Client: How does a binder cover exposed greasy side chains on a helical surface while satisfying the charges around them? The target is a type II toxin-antitoxin system RelE/ParE family toxin from Verrucomicrobiota.

Target sequence: MSRTLLYHSAIQREIRGILNYYEDISEQLADDFWDELTSAFDYARRFPFLHHFDPSGRRRCNLKRFPYHFLFLVTDLEIKVTVVRHNSRNPDYGALRR

Starting nanobody: QVQLVESVGGLVQPGDSLRLSCAASGPLFFLLELAWFRQVPGKEREFVSHIRRKGDTDYADSVEGRFTISRDSAKRTVYLQMNTLAPEDTAAYYCAAYDSLLPLLDGRPPIWSWGQGTLVTVSS

Modelled complex:
């Protein structure tokens, strides 16, 4: 039985903002971002311990095509995505969310 | 919430073609699952066709080969091309949409948004 994937309440707002940004450039670019992000969420759910730690102490997944990453927490039953942010964003942004 | 507005339907003869369109307003059109349903008075609304976010299509057996669903992202519009219409196709046609992806982030189930419906009558 795999871990349940959960999201902090701010994640929808963060993802929506990024998707709107890319959609204004091209719909295909927004679609590509969504595909990579959701694939990365699933990979983090399946293999959480293959992910390195951010300086905040949270596990981190960097996207490949897009300059974004997310942080997540792992328990026995759950993986929780706590922030999705641009790689250049202040590293304290969202770092302490539970 | 997605708002959906269907084109005007029509009265046609058996064998005719008719194209319905449905304009979708609201954020992030590219995330929408888009479908057509129809309803004969006194009966339950039935599935007609679905186009998924990635472009895959699905059809009810009764319309496959005659109807084609498509979308135009630039116009934020979904279409139903209905060919070889028959009297049994007479119904109110509804476009429908939902975004199953983003609502799941909040732990909420997705909810269908429905157009007002448009009548297609195929004379017998």
């Amino acid at each position: 039985m795999s871990r349940t994937l959960l999201y902090h309440s701010a994640i929808q707002r963060e993802i929506r903002g990024i998707l709107n940004y890319y959609e204004d450039i091209s719909e295909q670019l927004a679609d590509d971002f969504w595909d990579e992000l959701t694939s990365a969420f699933d990979y983090a759910r399946r293999f959480p311990f293959l992910h390195h730690f951010d300086p905040s102490g949270r596990r981190r997944c960097n996207l490949k095509r897009f300059p974004y990453h997310f942080l997540f927490l792992v328990t026995d039953l759950e993986i929780k995505v706590t922030v999705v942010r641009h790689n250049s964003r202040n590293p304290d942004y969202g770092a302490l969310r539970r | 919430q997605v708002q959906l507005v269907e084109s005007v339907g029509g009265l046609v003869q058996p064998g005719d073609s008719l194209r319905l369109s449905c304009a979708a307003s609201g954020p992030l059109f590219f995330l929408l699952e888009l479908a057509w349903f129809r309803q004969v008075p006194g009966k339950e609304r039935e599935f007609v066709s679905h186009i998924r976010r990635k472009g895959d299509t699905d059809y009810a057996d009764s319309v496959e080969g005659r109807f084609t669903i498509s979308r135009d992202s630039a116009k934020r519009t979904v279409y139903l091309q209905m060919n070889t219409l028959a009297p049994e196709d007479t119904a109110a046609y509804y476009c429908a949409a939902y975004d199953s992806l983003l609502p799941l982030l909040d732990g909420r189930p997705p909810i269908w948004s429905w157009g007002q419906g448009t009548l297609v009558t195929v004379s017998s």

Consultant: All structures and binding effects here are computed, with no binder made or assayed. Numbering runs sequentially along each chain. Initially, the binder's CDR1 and CDR3 loops cover hydrophobic residues, including target Leu19 and Trp34, while CDR2 pairs with target Asp31 and Asp35.

Client: E33D, D56S and P103V change one residue per CDR, none in steady contact with the target. Gain, loss or neutral?

Consultant: A predicted gain, so this becomes the template, the design that further changes build on. The new residues make no steady contact either, but binder Leu28 now reaches target Arg16, and binder Leu104 target Phe41, perhaps through loop adjustments.

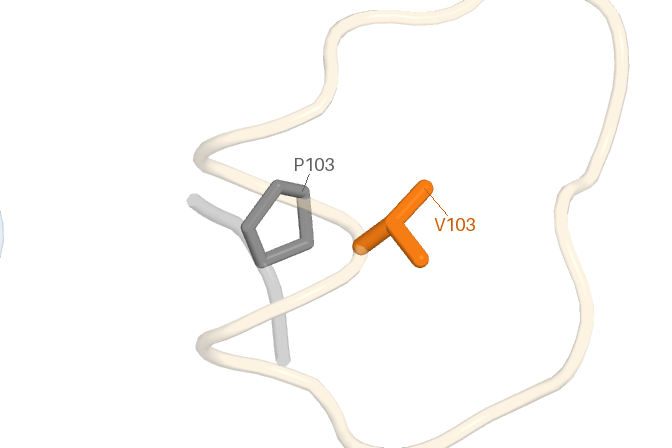
P103V, with the old side chain gray and the new orange; target residues, otherwise blue, are too distant to appear. Dashes in these pictures mark polar contacts in a single prediction; only those that persist from model to model count as bonds in the text.

Client: Binder Leu31 rests on target Trp34, and binder Leu104 on target Tyr7, Trp34 and Phe41. Following L31W and L104S, how does binding compare?

Consultant: It is predicted to be far worse, with no reliable pose. Tryptophan may crowd the interface, or serine may sacrifice hydrophobic contact.

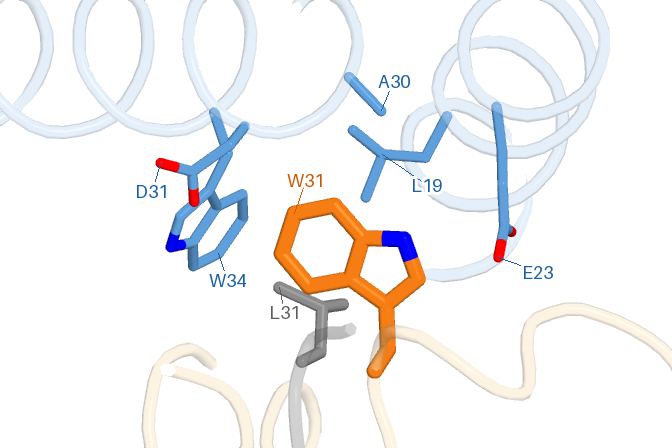
L31W beside target Leu19 and Trp34.

Client: Y98F and D106N alter CDR3 residues without steady contacts. What affinity change is expected?

Consultant: An increase, and both join the template. Neither new residue engages the target, so contacts don't explain it.

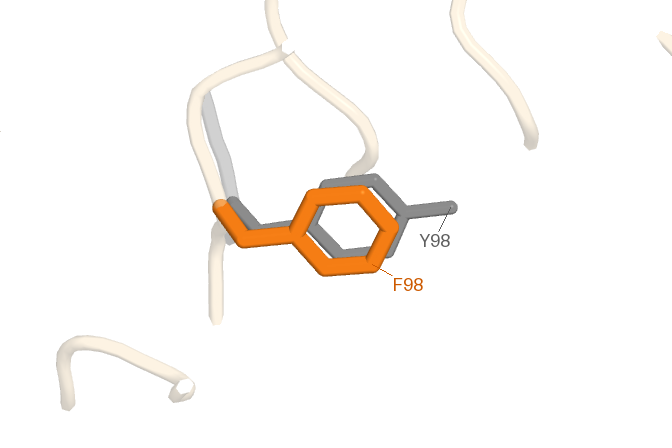
Y98F, with no target residue near enough to draw.

Client: Binder Phe30 lies against target Leu19, Glu27, Ala30 and Asp31; binder Leu31 meets target Leu19 and Trp34; binder Arg53 touches that tryptophan and bridges target Asp31 and Asp35. Are F30D, L31I and R53L likely to reinforce binding?

Consultant: No, the prediction is severely undermined binding and an uncertain pose. Adding an acid and removing a base probably clashes with this acidic helix.

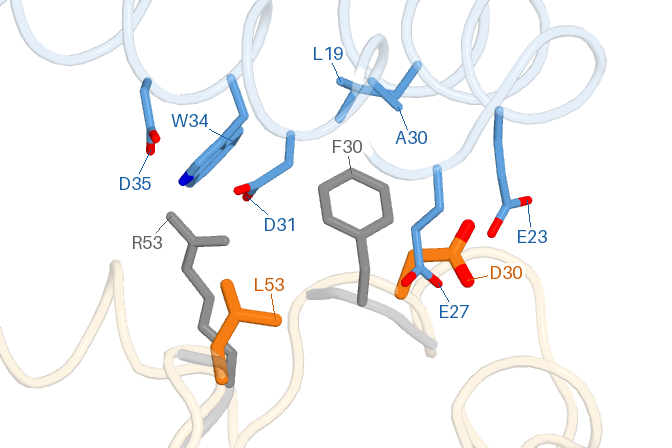
F30D and R53L near target Glu27, Asp31 and Asp35.

Client: F30N replaces that same ring, while F98I and R108S alter residues without steady contacts. Gain, loss or neutral?

Consultant: A large predicted loss. Binder Asn30 hydrogen-bonds to target Glu27, but binder Ser73 stops doing so. The new bond probably cannot replace the ring's packing.

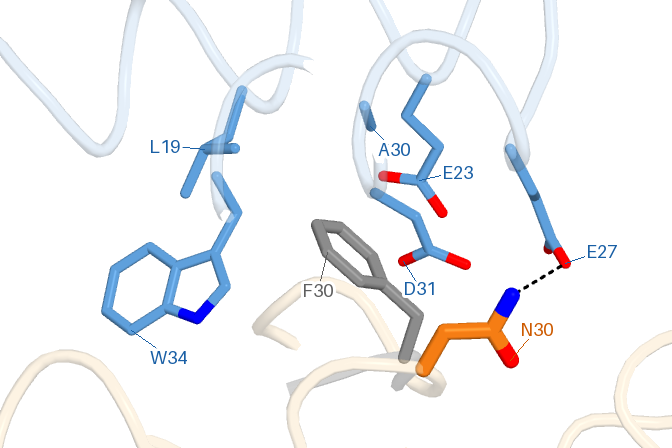
F30N beside target Leu19 and Glu27.

Client: F30N now comes with L34M, at a position lacking steady contact, and K54D, whose lysine bridges target Asp31 and Asp35. How does this compare?

Consultant: Modelled binding is far worse, with no dependable placement. Charge repulsion plausibly compounds the missing ring.

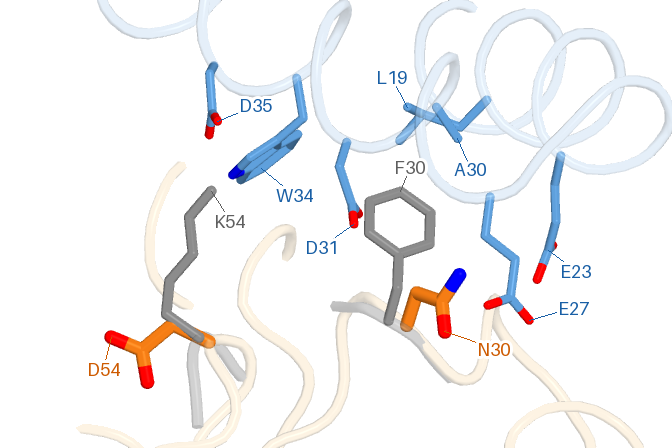
F30N and K54D near target Leu19, Asp31 and Asp35.

Client: Binder Phe29 grazes target Glu23, and binder Leu31 contacts target Leu19 and Trp34. What is expected of affinity with F29D and L31P?

Consultant: A large decrease. The aspartate has no steady partner, and the proline keeps only target Trp34. Despite new contacts elsewhere, binder Leu28 leaves target Leu19 and Asn20, and binder Lys54 loses target Asp31, suggesting a distorted CDR1.

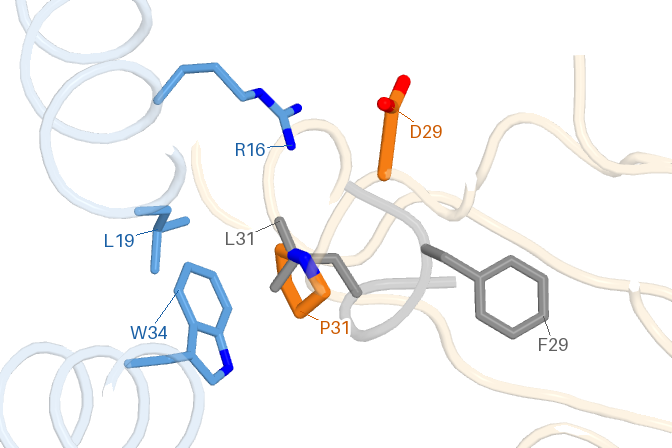
L31P and F29D with target Arg16, Leu19 and Trp34.

Client: F30N, L31K and K54D replace two residues touching target Leu19 and the lysine bridging its aspartates. Is reinforcement likely?

Consultant: No, predicted binding is greatly weakened. Binder Lys31 meets target Trp34 and Asp35, but binder Asn30 only brushes target Asp31, and CDR2 loses its salt bridges. One new charge pair apparently cannot compensate.

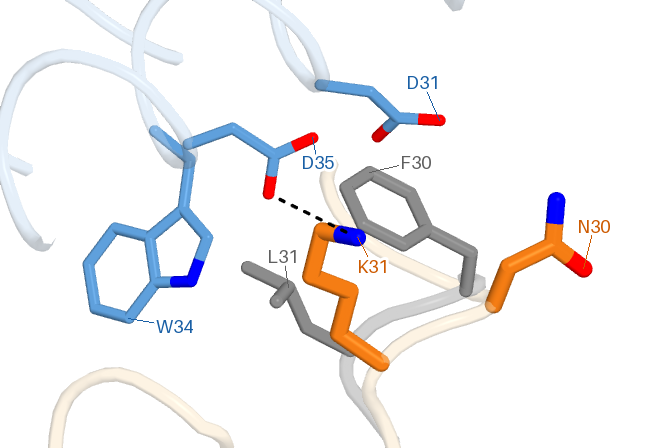
F30N and L31K with target Asp31, Trp34 and Asp35.

Client: Binder Arg53 bridges the target aspartates, binder Ser100 skims target Trp34, and binder Leu104 contacts target Tyr7, Trp34, Thr38 and Phe41. How would you label R53Y, S100R and L104V?

Consultant: A predicted loss. All three new residues reach only target Trp34, the tyrosine and arginine faintly. Lost salt bridges and valine's shorter reach may both matter.

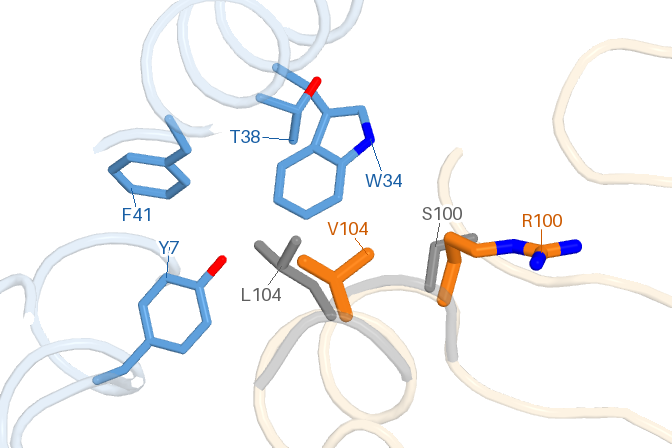
L104V and S100R with target Tyr7, Trp34 and Phe41.

Client: Binder Leu102 lightly touches target Gln12 and Arg16, while binder Arg108 has no steady partner. How does binding compare after L102I and R108G?

Consultant: It is predicted to be better, making this the template. The isoleucine keeps those light contacts and the glycine adds none, leaving the cause unclear.

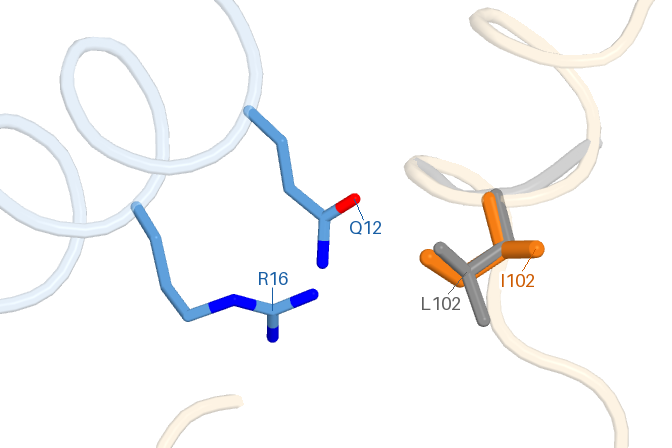
L102I beside target Gln12 and Arg16.

Client: Binder Leu28 lies on target Arg16 and Leu19, and binder Leu104 spans the target's aromatic patch. What affinity change do you expect from L28I and L104I?

Consultant: A decrease. Binder Ile28 adds target Asn20, but binder Ile104 loses target Tyr7 and Phe41. Branching nearer the backbone may fit that patch poorly.

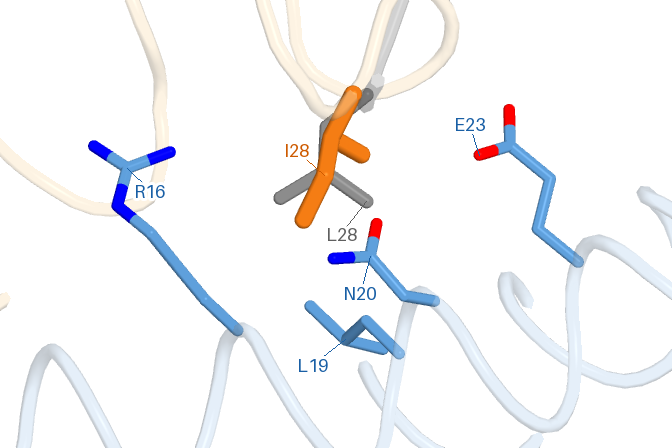
L28I beside target Arg16, Leu19 and Asn20.

Client: Binder Pro27 grazes target Asn20 and Glu23; binder Leu101 contacts target Ile15, Arg16 and Trp34; binder Leu105 meets target Tyr7 and Gln12. Would P27V, L101N and L105R reinforce the interaction?

Consultant: No, it is predicted to suffer badly, with no settled pose. Polar replacements for the leucines probably cover the hydrophobic surface poorly.

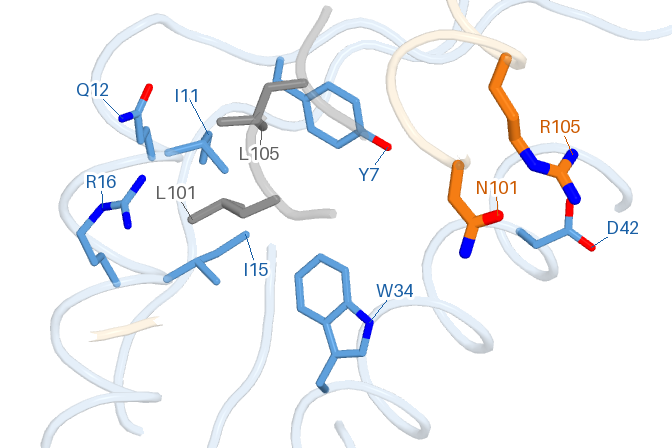
L101N and L105R near target Tyr7, Ile15 and Trp34.

Client: This step, L104T with L105Y, replaces both leucines touching target Tyr7. Gain, loss or neutral?

Consultant: A large computed loss. The tyrosine spreads onto target Ile11, Ile15, Trp34 and Phe41, but the threonine loses target Thr38 and Phe41, and binder Ser73 releases target Glu27. Broader contact need not mean better fit.

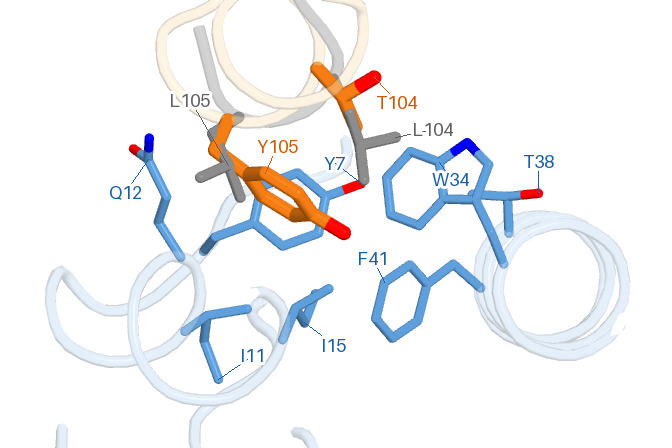
L105Y and L104T with target Tyr7, Trp34 and Phe41.

Client: K54R changes the lysine at the target aspartates, and L101R the leucine at target Ile15, Arg16 and Trp34. How does this compare?

Consultant: Predicted binding is far worse, without a trustworthy pose. K54R preserves charge, so I suspect the arginine entering a greasy spot beside target Arg16, though neither change is isolated.

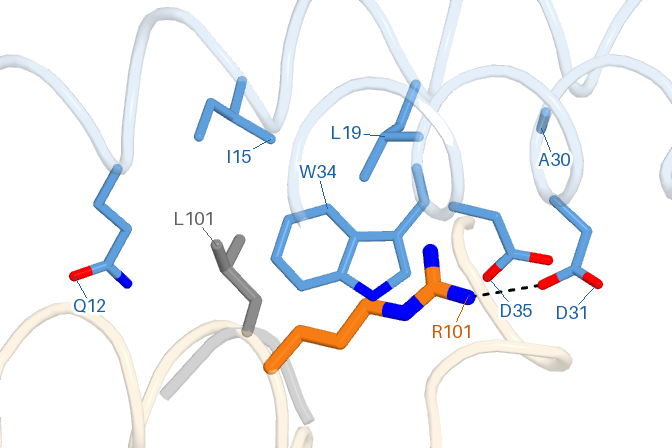
L101R near target Ile15, Leu19 and Trp34.

Client: F30S and L105V shrink the ring on target Leu19 and the leucine on target Tyr7 and Gln12. What is the expected affinity change?

Consultant: A steep decrease. The valine keeps both partners, but the serine merely skims target Glu27 and Asp31, which lose their bonds to binder Ser73 and Lys54. The missing ring seems the likelier cause.

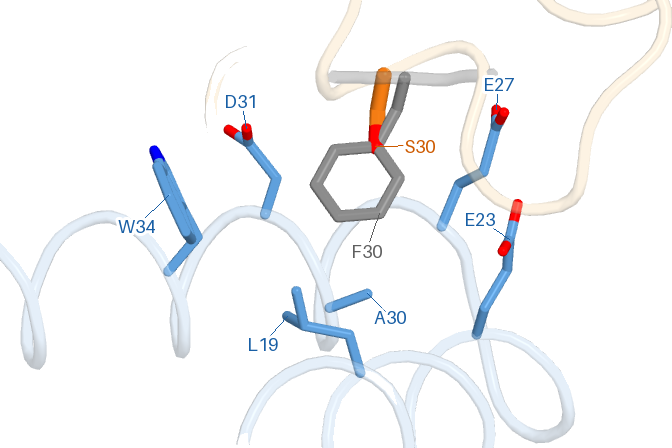
F30S beside target Leu19, Glu27 and Asp31.

Client: Binder Ser100 brushes target Trp34, and binder Leu105 sits against target Tyr7 and Gln12. Are S100K and L105K likely to strengthen binding?

Consultant: No, modelled binding falls sharply. The lysines only graze target Trp34 and Gln12. Binder Asn106 gains target Leu6 and Tyr7, but binder Leu104 loses target Phe41, suggesting disturbed CDR3 packing.

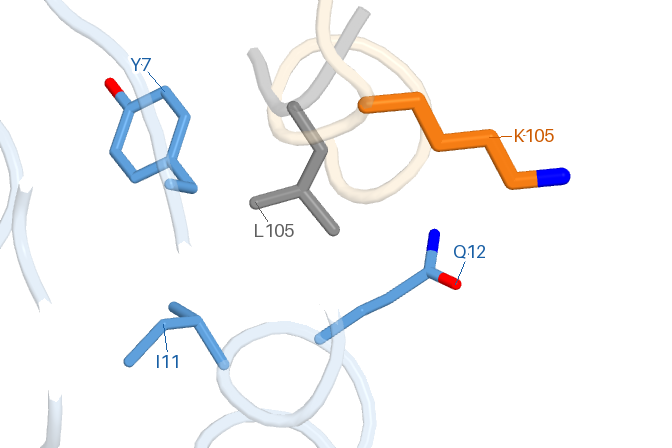
L105K with target Tyr7, Ile11 and Gln12.

Client: F30D and L105Q put polar groups where the binder touches target Leu19 and Tyr7. Which label applies?

Consultant: A large predicted loss, with no convincing pose. Both remove hydrophobic surface, and target Glu27 and Asp31 may repel the aspartate.

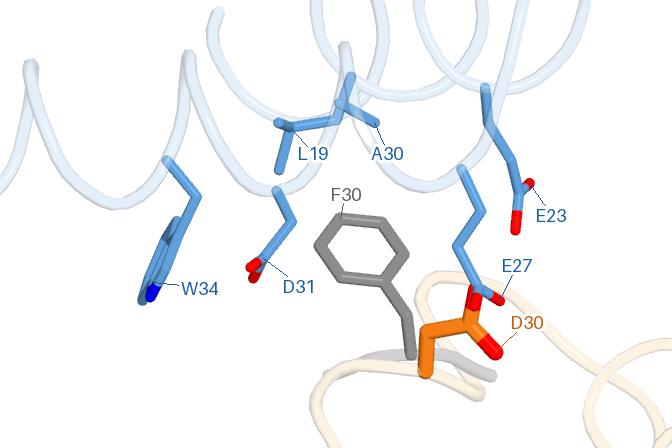
F30D near target Leu19, Glu27 and Asp31.

Client: F30Y, L101A and L105F alter residues resting on target Leu19, Ile15 and Tyr7, respectively. How does this compare with the template?

Consultant: It is expected to bind far worse, and its placement is unresolved. Alanine may leave a gap, or the larger aromatics may not fit.

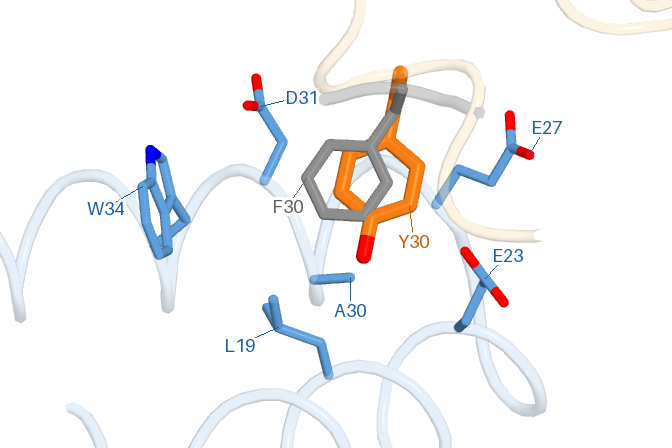
F30Y near target Leu19, Glu27 and Ala30.

Client: Which design is best overall?

Consultant: The template carrying E33D, D56S, Y98F, L102I, P103V, D106N and R108G. It has a confidently modelled interface and is predicted to bind far better than the start.

Its sequence: QVQLVESVGGLVQPGDSLRLSCAASGPLFFLLDLAWFRQVPGKEREFVSHIRRKGSTDYADSVEGRFTISRDSAKRTVYLQMNTLAPEDTAAYYCAAFDSLIVLLNGGPPIWSWGQGTLVTVSS

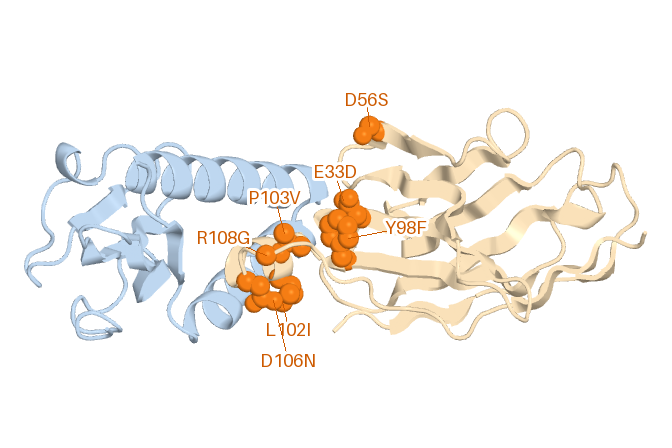
The final complex, target pale blue and binder pale orange, with side chains differing from the start as orange spheres.

Client: What does this target want from a binder?

Consultant: The predictions favor a closely fitted hydrophobic center. In CDR1, binder Leu28 and Phe30 cover target Leu19, and binder Leu31 meets target Trp34. In CDR3, binder Leu101, Leu104 and Leu105 cover target Tyr7, Ile15, Trp34 and Phe41.

Around that center they favor complementary polar groups: binder Arg53 and Lys54 for target Asp31 and Asp35, and binder Arg76, Ser73 and Asp99 for target Glu23, Glu27 and Arg16, respectively.

Changes come in groups, so individual blame is inferred, but the predicted gains all arise at positions with little or no target contact. The predictions favor exploring there, while avoiding acids facing the acidic helix, polar replacements for binder Phe30, and changes in the size, branching or polarity of the leucines that carry the interface.